The target is a hemerythrin-like domain-containing protein from Omnitrophica bacterium RIFOXYB12_FULL_50_7.

Target sequence: MSDYIKMWRKEHAQILEVLLQVLQLDIFSRVGQTKLQELKRSLEAHLKSEDLGFFPVLKKAAETDTDLRRELFLFAADMDKIAAETRAFFRKVENDSMGKDIPAEFRRISAMIKSRIFREENLLMKEYEKVTSRK

Starting minibinder sequence: SLKAKLSFLKKINKKIVKLLKKNGFSEKIIKDFKEKFPSQVESFVKFVSKYFTDDDTEDDLDILFISIIKILLAQARRSARRERRRR

This is the structural model for those sequences.
């Protein structure tokens, strides 16, 4: 297992842990909001790390692997949707536009983040290991 | 429900093996699949059990489980395509 994959999996575990902590808190409380901002920072840093190191490797391999290119295209479309919904959610929270639907919206975003991490670890990271272990 | 979905997932591996046998895949491919698929299903069950709860909506759980099924089926199809190329 690549040291980079170990690093990104550790970042995933940290994000998932913080996310579960927010889900157990009153999201309208000061403690809940502080933990939510920790989640936002962790997610942004992680996504940037993947954009710089993880996805460029897969995009290069996809130039000569049609199956990988199709999988990466479908994953990227889902990522764009998740990112937009996540940004919209945090914008509502930060602009003090929190209505009574915020807990349900956070649960939906949480499910999207958990599902994205699942797909990265069980699909794309396996492709990354194949590409980076080639001699 | 989450419990029902997890129970279904634990059973799916035998159904896929039966389909591979019925469709004439080689014993080597079926053996490869049988060795890898149960541990993959177990890892999926562990992840879902740790991070998802009954507080997640049925719609969100349905989306996740559809993704799980697609990943498992894609893996089966890749094994089958590799066997045909080697023939």
């Amino acid at each position: 297992m690549s040291d980079y994959i170990k690093m990104w999996r550790k970042e995933h575990a940290q994000i998932l842990e913080v996310l579960l902590q927010v889900l157990q808190l009153d999201i309208f409380s000061r403690v809940g909001q502080t933990k939510l901002q920790e989640l936002k920072r962790s997610l942004e840093a992680h996504l940037k790390s993947e954009d710089l190191g993880f996805f460029p490797v897969l995009k290069k391999a996809a130039e000569t692997d049609t199956d990988l290119r199709r999988e990466l295209f479908l994953f990227a479309a889902d990522m764009d949707k998740i990112a937009a919904e996540t940004r919209a959610f945090f914008r509502k929270v930060e602009n003090d536009s929190m209505g009574k639907d915020i807990p349900a919206e956070f649960r939906r975003i949480s499910a999207m983040i958990k599902s994205r991490i699942f797909r990265e670890e069980n699909l794309l990271m396996k492709e990354y290991e194949k590409v980076t272990s080639r001699k | 429900s989450l419990k029902a979905k997890l129970s279904f997932l634990k059973k799916i591996n035998k159904k896929i093996v039966k389909l591979l046998k019925k469709n004439g895949f080689s014993e080597k491919i079926i053996k490869d699949f049988k060795e890898k698929f149960p541990s993959q299903v177990e890892s999926f069950v562990k992840f879902v059990s740790k991070y998802f709860t009954d507080d997640d909506t049925e719609d969100d759980l349905d989306i996740l489980f559809i993704s799980i099924i697609k990943i498992l089926l894609a893996q089966a199809r890749r094994s089958a395509r590799r066997e045909r190329r080697r023939r």

All structures and binding outcomes here were computed by a predictive model, and none was measured in the laboratory.

## Design 1: S43A, D60L, R81K

Changing the starting binder by S43A, D60L and R81K gave a large predicted loss. In this first parent, S43 had grazed target N122, D60 had rested against target A111, and R81 had formed a salt bridge with target D67. The new design could not be placed reliably on the target, so the cause remained unclear.

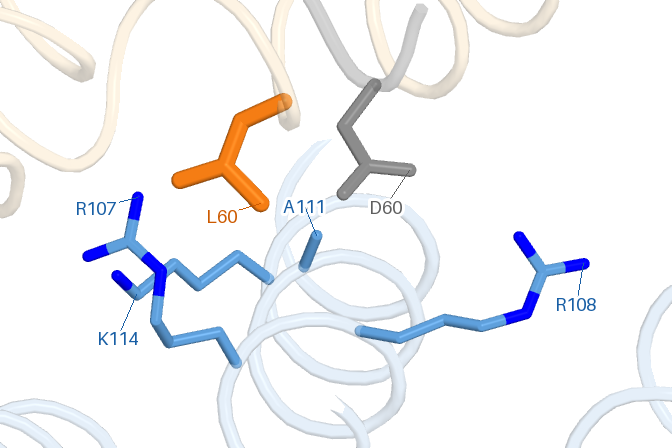
D60L near target R107, R108, A111 and K114, with the old side chain gray, the new one orange and target residues blue. Each close-up shows one of several predicted models, with close polar atoms joined by dashes; the text goes by what most predictions agree on, which may be fewer bonds.

## Design 2: A74F

A74F, in the binder's third helix, brought a predicted gain. Alanine had made no lasting contact, whereas phenylalanine reached target D67, E71, L123 and E127. The ring probably helped by covering the leucine and the nonpolar stems of the acidic side chains. This design became the parent.

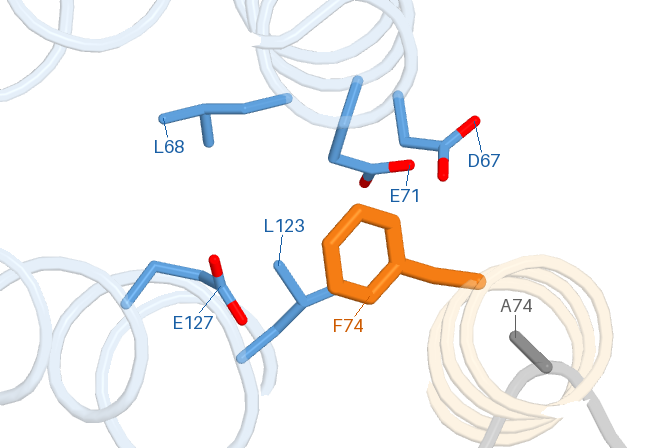
A74F with target D67, L68, E71, L123 and E127.

## Design 3: Q40L, T53L, R82K

Together, Q40L, T53L and R82K produced a predicted gain and were carried forward. In the binder's second helix, L40 met target F118 and N122, where glutamine had found no stable partner. In the following loop, T53 had only brushed target R107, but L53 settled against target L20, L23 and Q24. R82K removed a positive charge from beside target K130. Both added nonpolar burial and reduced repulsion could have contributed.

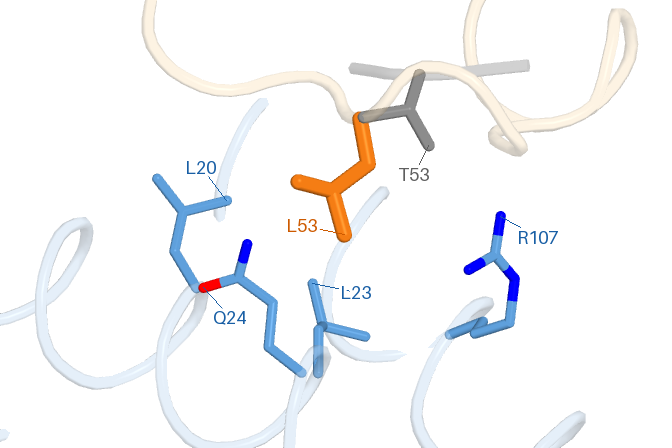
T53L with target L20, L23, Q24 and R107.

## Design 4: I71Y

A large predicted loss followed I71Y, and the parent was kept. From the third helix, isoleucine had touched target F118, R119, N122 and L123, while tyrosine retained only L123. Binder S43, L53 and I63 also lost contacts, suggesting that the long ring fitted poorly and displaced the binder.

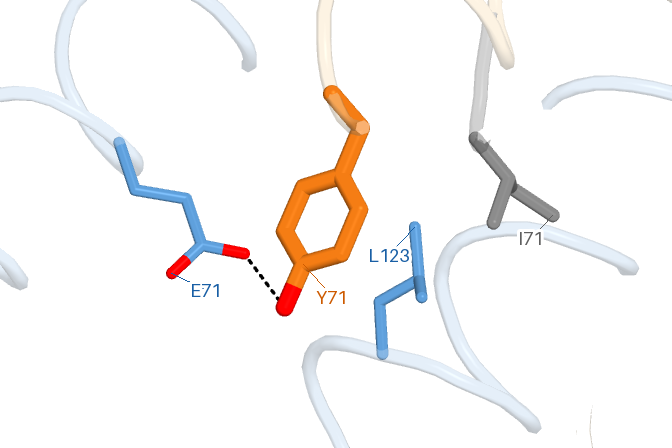
I71Y with target E71 and L123, the old binder overlaid on the new pose.

## Design 5: L64K, F74A, R77S

The combination of L64K, F74A and R77S was discarded after a large predicted loss. Binder L64 had lain against target S115 and F118. Lysine left F118, touching target K114 and S115 and hydrogen bonding to the backbone of A111. F74A surrendered the contacts won in design 2. Removing binder R77 from near target R70 may have eased repulsion, but apparently too little to offset the lost packing.

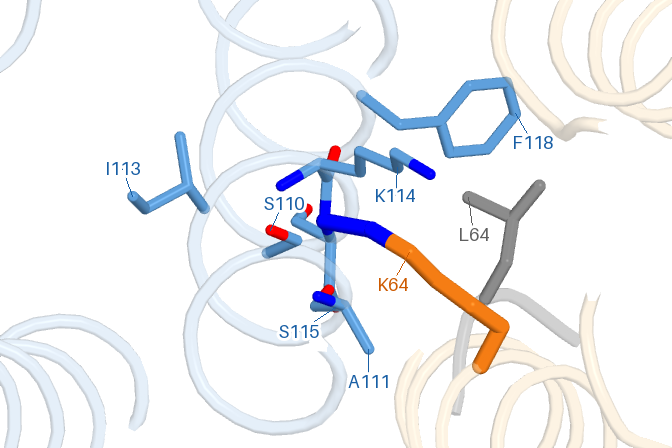
L64K with target A111, K114, S115 and F118.

## Design 6: F47H

F47H alone caused a large predicted loss and was dropped. Phenylalanine in the second helix had nestled against target L16, K114 and F118, whereas histidine only skimmed L16. The smaller, more polar ring was probably a poor match for this largely hydrophobic surface.

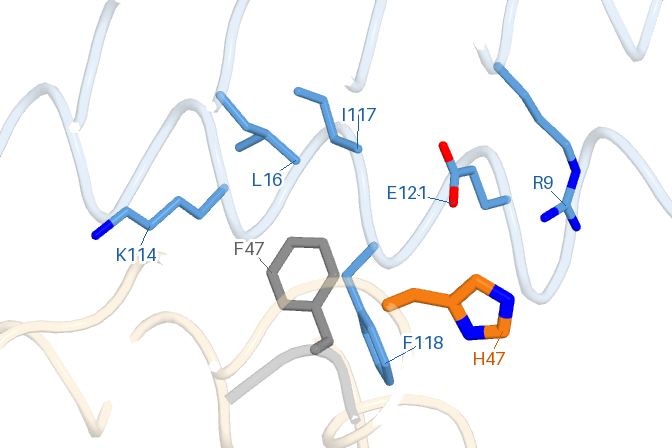
F47H with target L16, K114, I117 and F118.

## Design 7: S43N, S49K

With S43N and S49K came a predicted gain, making this the new parent. Binder S43 had touched target F118, and asparagine instead hydrogen bonded to target N122. Binder position 49 had no persistent partner before or after. The pairing of two amides was the likelier explanation, although neither change was tested alone.

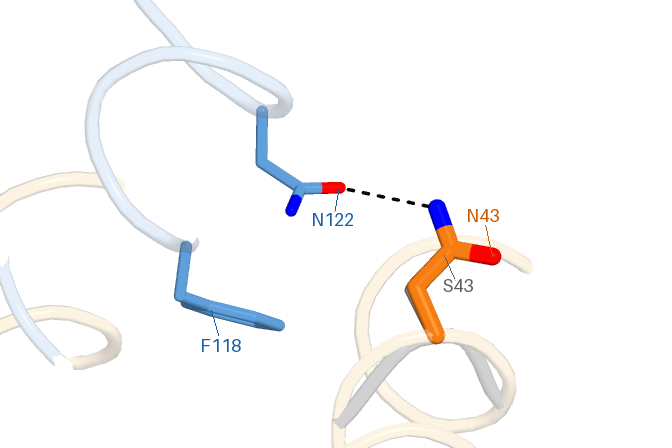
S43N with target F118 and N122.

## Design 8: F52Q, D60Y, K70L

F52Q, D60Y and K70L led to a large predicted loss and were not kept. In the parent, F52 had leaned on target K114, D60 had touched target A111, and K70 had paired with target D78 while lying near R119. No dependable pose emerged to explain the result. As in design 1, binder D60 had been replaced, a suggestive link that proved nothing by itself.

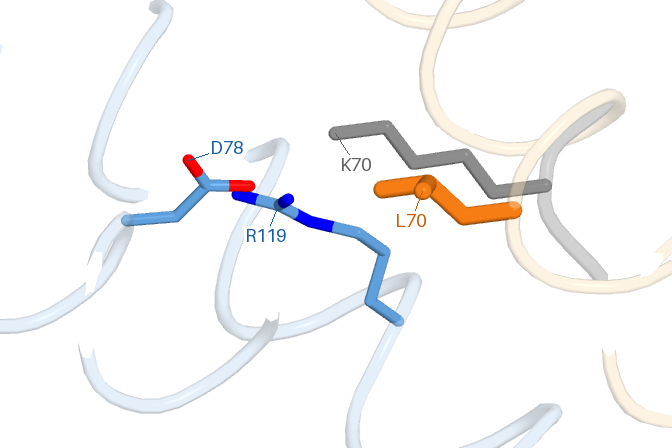
K70L with target D78 and R119.

## Design 9: Y51N

Y51N left predicted binding essentially unchanged, so the parent stayed. Asparagine, in the second helix, gave up tyrosine's contact with target L20 but kept L16 and a backbone hydrogen bond with target K114. Binder F47 also picked up target I117. The aromatic ring at position 51 therefore seemed dispensable.

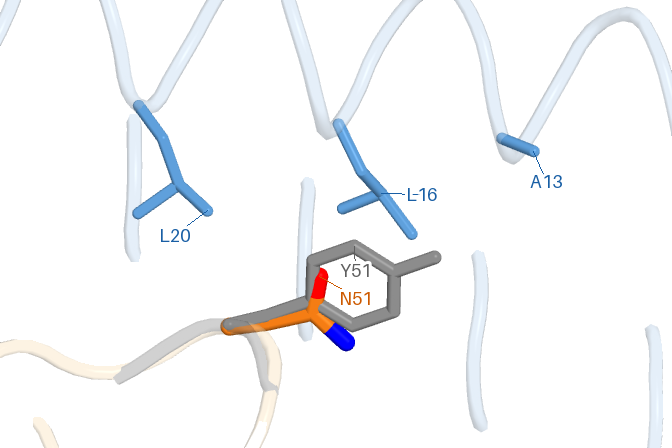
Y51N with target A13, L16 and L20.

## Design 10: L64M, I68V

Pairing L64M with I68V made no appreciable predicted difference, and the pair was not adopted. Both third-helix positions kept their partners: target S115 and F118 for position 64, and F118 for position 68. This surface appeared to tolerate modest exchanges among nonpolar side chains.

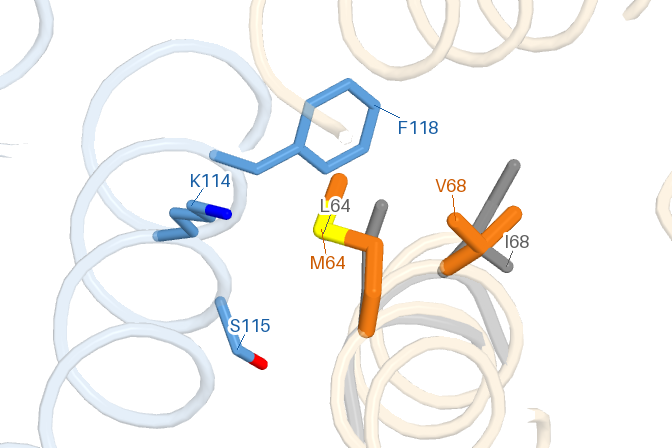
L64M and I68V with target K114, S115 and F118.

## Design 11: A4K, I68V

Combining A4K with I68V yielded a predicted gain, and both passed into the parent. Valine touched target F118 as isoleucine had, and binder position 4, in the first helix, stayed out of the interface. Binder N43 gained F118, while binder L64 lost target S115. These small shifts did not explain the improvement, particularly since design 10 had also contained I68V.

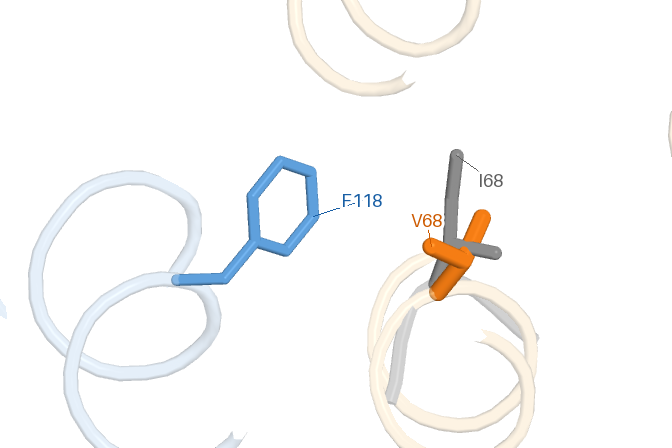
I68V with target F118.

## Design 12: D56F, K70W, F74Y

D56F, K70W and F74Y were set aside after a predicted loss. In the binder's loop, D56F broke salt bridges with target R107 and K114. K70W traded a salt bridge with target D78 for packing against target E71, L74 and R119 and a hydrogen bond to E71. Binder Y74 kept phenylalanine's contacts and added a hydrogen bond to target E127. The lost charge pairs may have outweighed these additions.

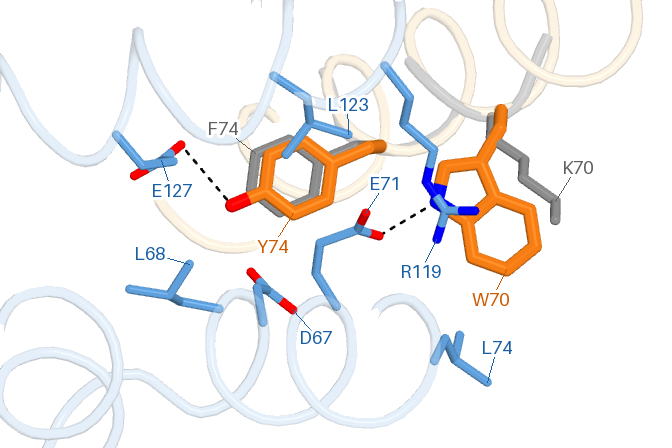
F74Y and K70W with target D67, E71, L74, R119, L123 and E127.

## Design 13: L40P

The single change L40P resulted in a large predicted loss and was rejected. Leucine had packed against target F118, which proline scarcely reached. Proline also lacks the backbone NH needed for helical hydrogen bonding, so it may have distorted the binder's second helix.

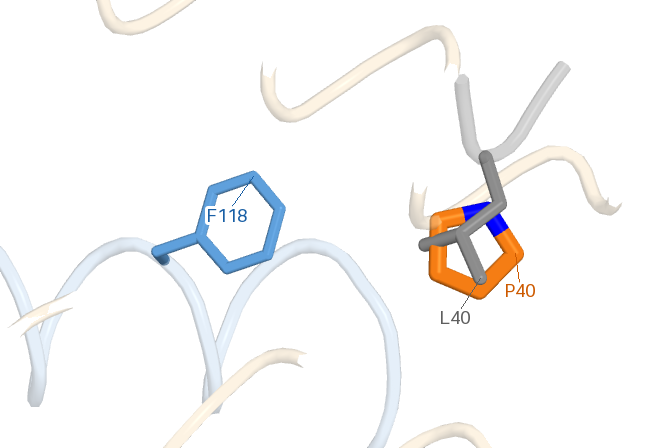
L40P with target F118.

## Design 14: L53H, F74L

A predicted loss accompanied L53H and F74L, leaving the parent in place. Histidine grazed only target L20, where leucine had covered L20, L23 and Q24. Binder L74 retained target D67, E71 and L123 but no longer reached E127. Either reduction in packing could have been responsible.

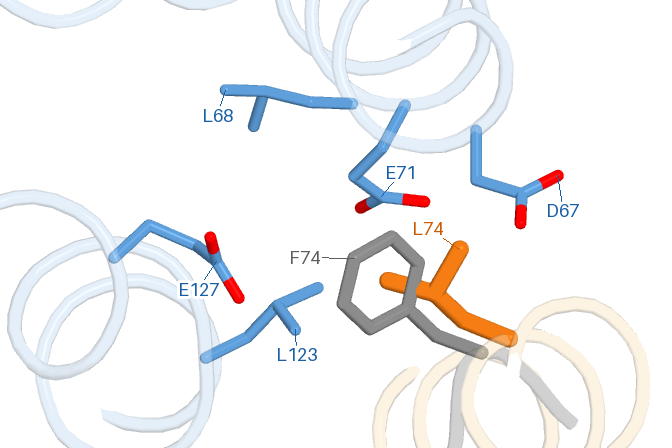
F74L with target D67, L68, E71, L123 and E127.

## Design 15: Y51R, D55S

Y51R with D55S showed a large predicted loss and went no further. Arginine kept target L16 and formed a salt bridge with target E121, but lost L20 and the backbone hydrogen bond with K114. D55S removed the binder loop's salt bridge from that position to target R107. Because asparagine had been tolerated at 51, the lost hydrogen bond or charge pair was more suspect than the missing ring.

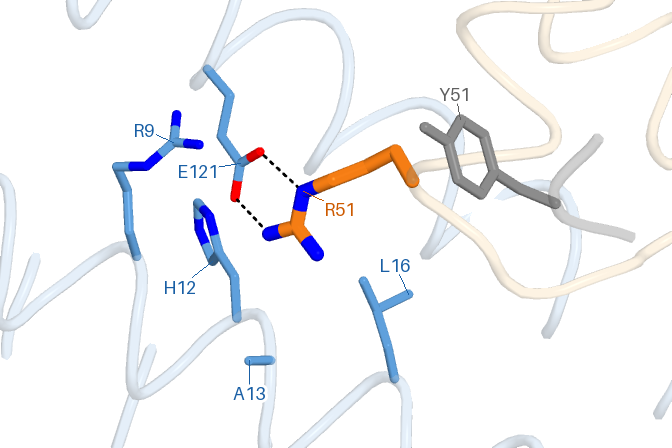
Y51R with target A13, L16 and E121, the old binder overlaid on the new pose.

## Design 16: L64M, R78Y

For L64M and R78Y the result was a predicted loss, and neither was retained. Methionine kept target F118 and added S115. Binder R78 had formed salt bridges with target D65, D67 and E127, whereas tyrosine merely brushed target K130. Since L64M had seemed harmless in design 10, losing the charge opposite this acidic cluster was the probable cause.

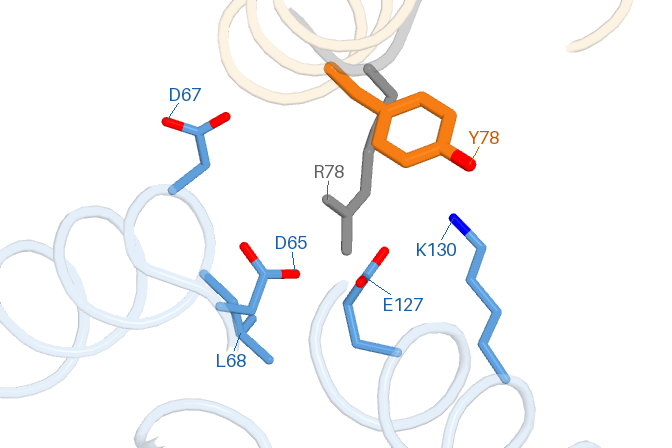
R78Y with target D65, D67, E127 and K130.

## Design 17: N43M, Y51K, I63V

N43M, Y51K and I63V incurred a large predicted loss and were not adopted. Methionine lost asparagine's hold on target F118 and N122. Lysine, like arginine before it, paired with target E121 while losing L20 and the K114 hydrogen bond. The shorter valine barely reached target A111, M112 and S115, all of which isoleucine had engaged. Any of these could have contributed.

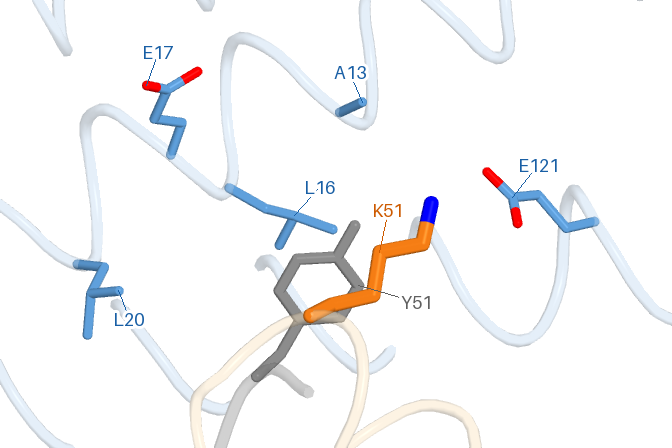
Y51K with target A13, L16, L20 and E121.

## What the predictions favor

Design 11 was the best overall, a large predicted gain over the start. It carried A4K, Q40L, S43N, S49K, T53L, I68V, A74F and R82K.

Final sequence: SLKKKLSFLKKINKKIVKLLKKNGFSEKIIKDFKEKFPSLVENFVKFVKKYFLDDDTEDDLDILFISVIKILLFQARRSARKERRRR

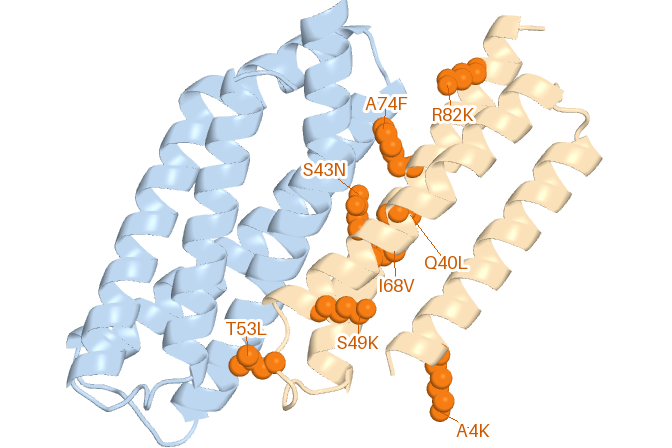
The whole final complex, with the target pale blue, the binder pale orange and side chains that differ from the start as orange spheres.

The predictions favored a nonpolar core around target F118, supplied by binder L40, F44, F47, L64, V68 and I71. Similar aliphatic side chains were tolerated at 64 and 68. Flanking this core, the better designs had leucine at 53 against target L20 and L23, isoleucine at 63 against target A111 and M112, and phenylalanine at 74 over target L123. The value of F74 was shown by a single change.

Among polar contacts, the predictions favored binder N43 beside target N122, binder D55 and D56 facing the basic patch of target R107 and K114, and binder R78 facing target D65, D67 and E127. Binder position 51 accepted tyrosine or asparagine, both of which preserved the backbone hydrogen bond with target K114.

The clearest changes to avoid were proline at binder position 40, histidine at 47 and tyrosine at 71. Designs that placed a positive charge at 51 or 64, or replaced D60 or K70, also showed predicted losses, though always alongside other changes.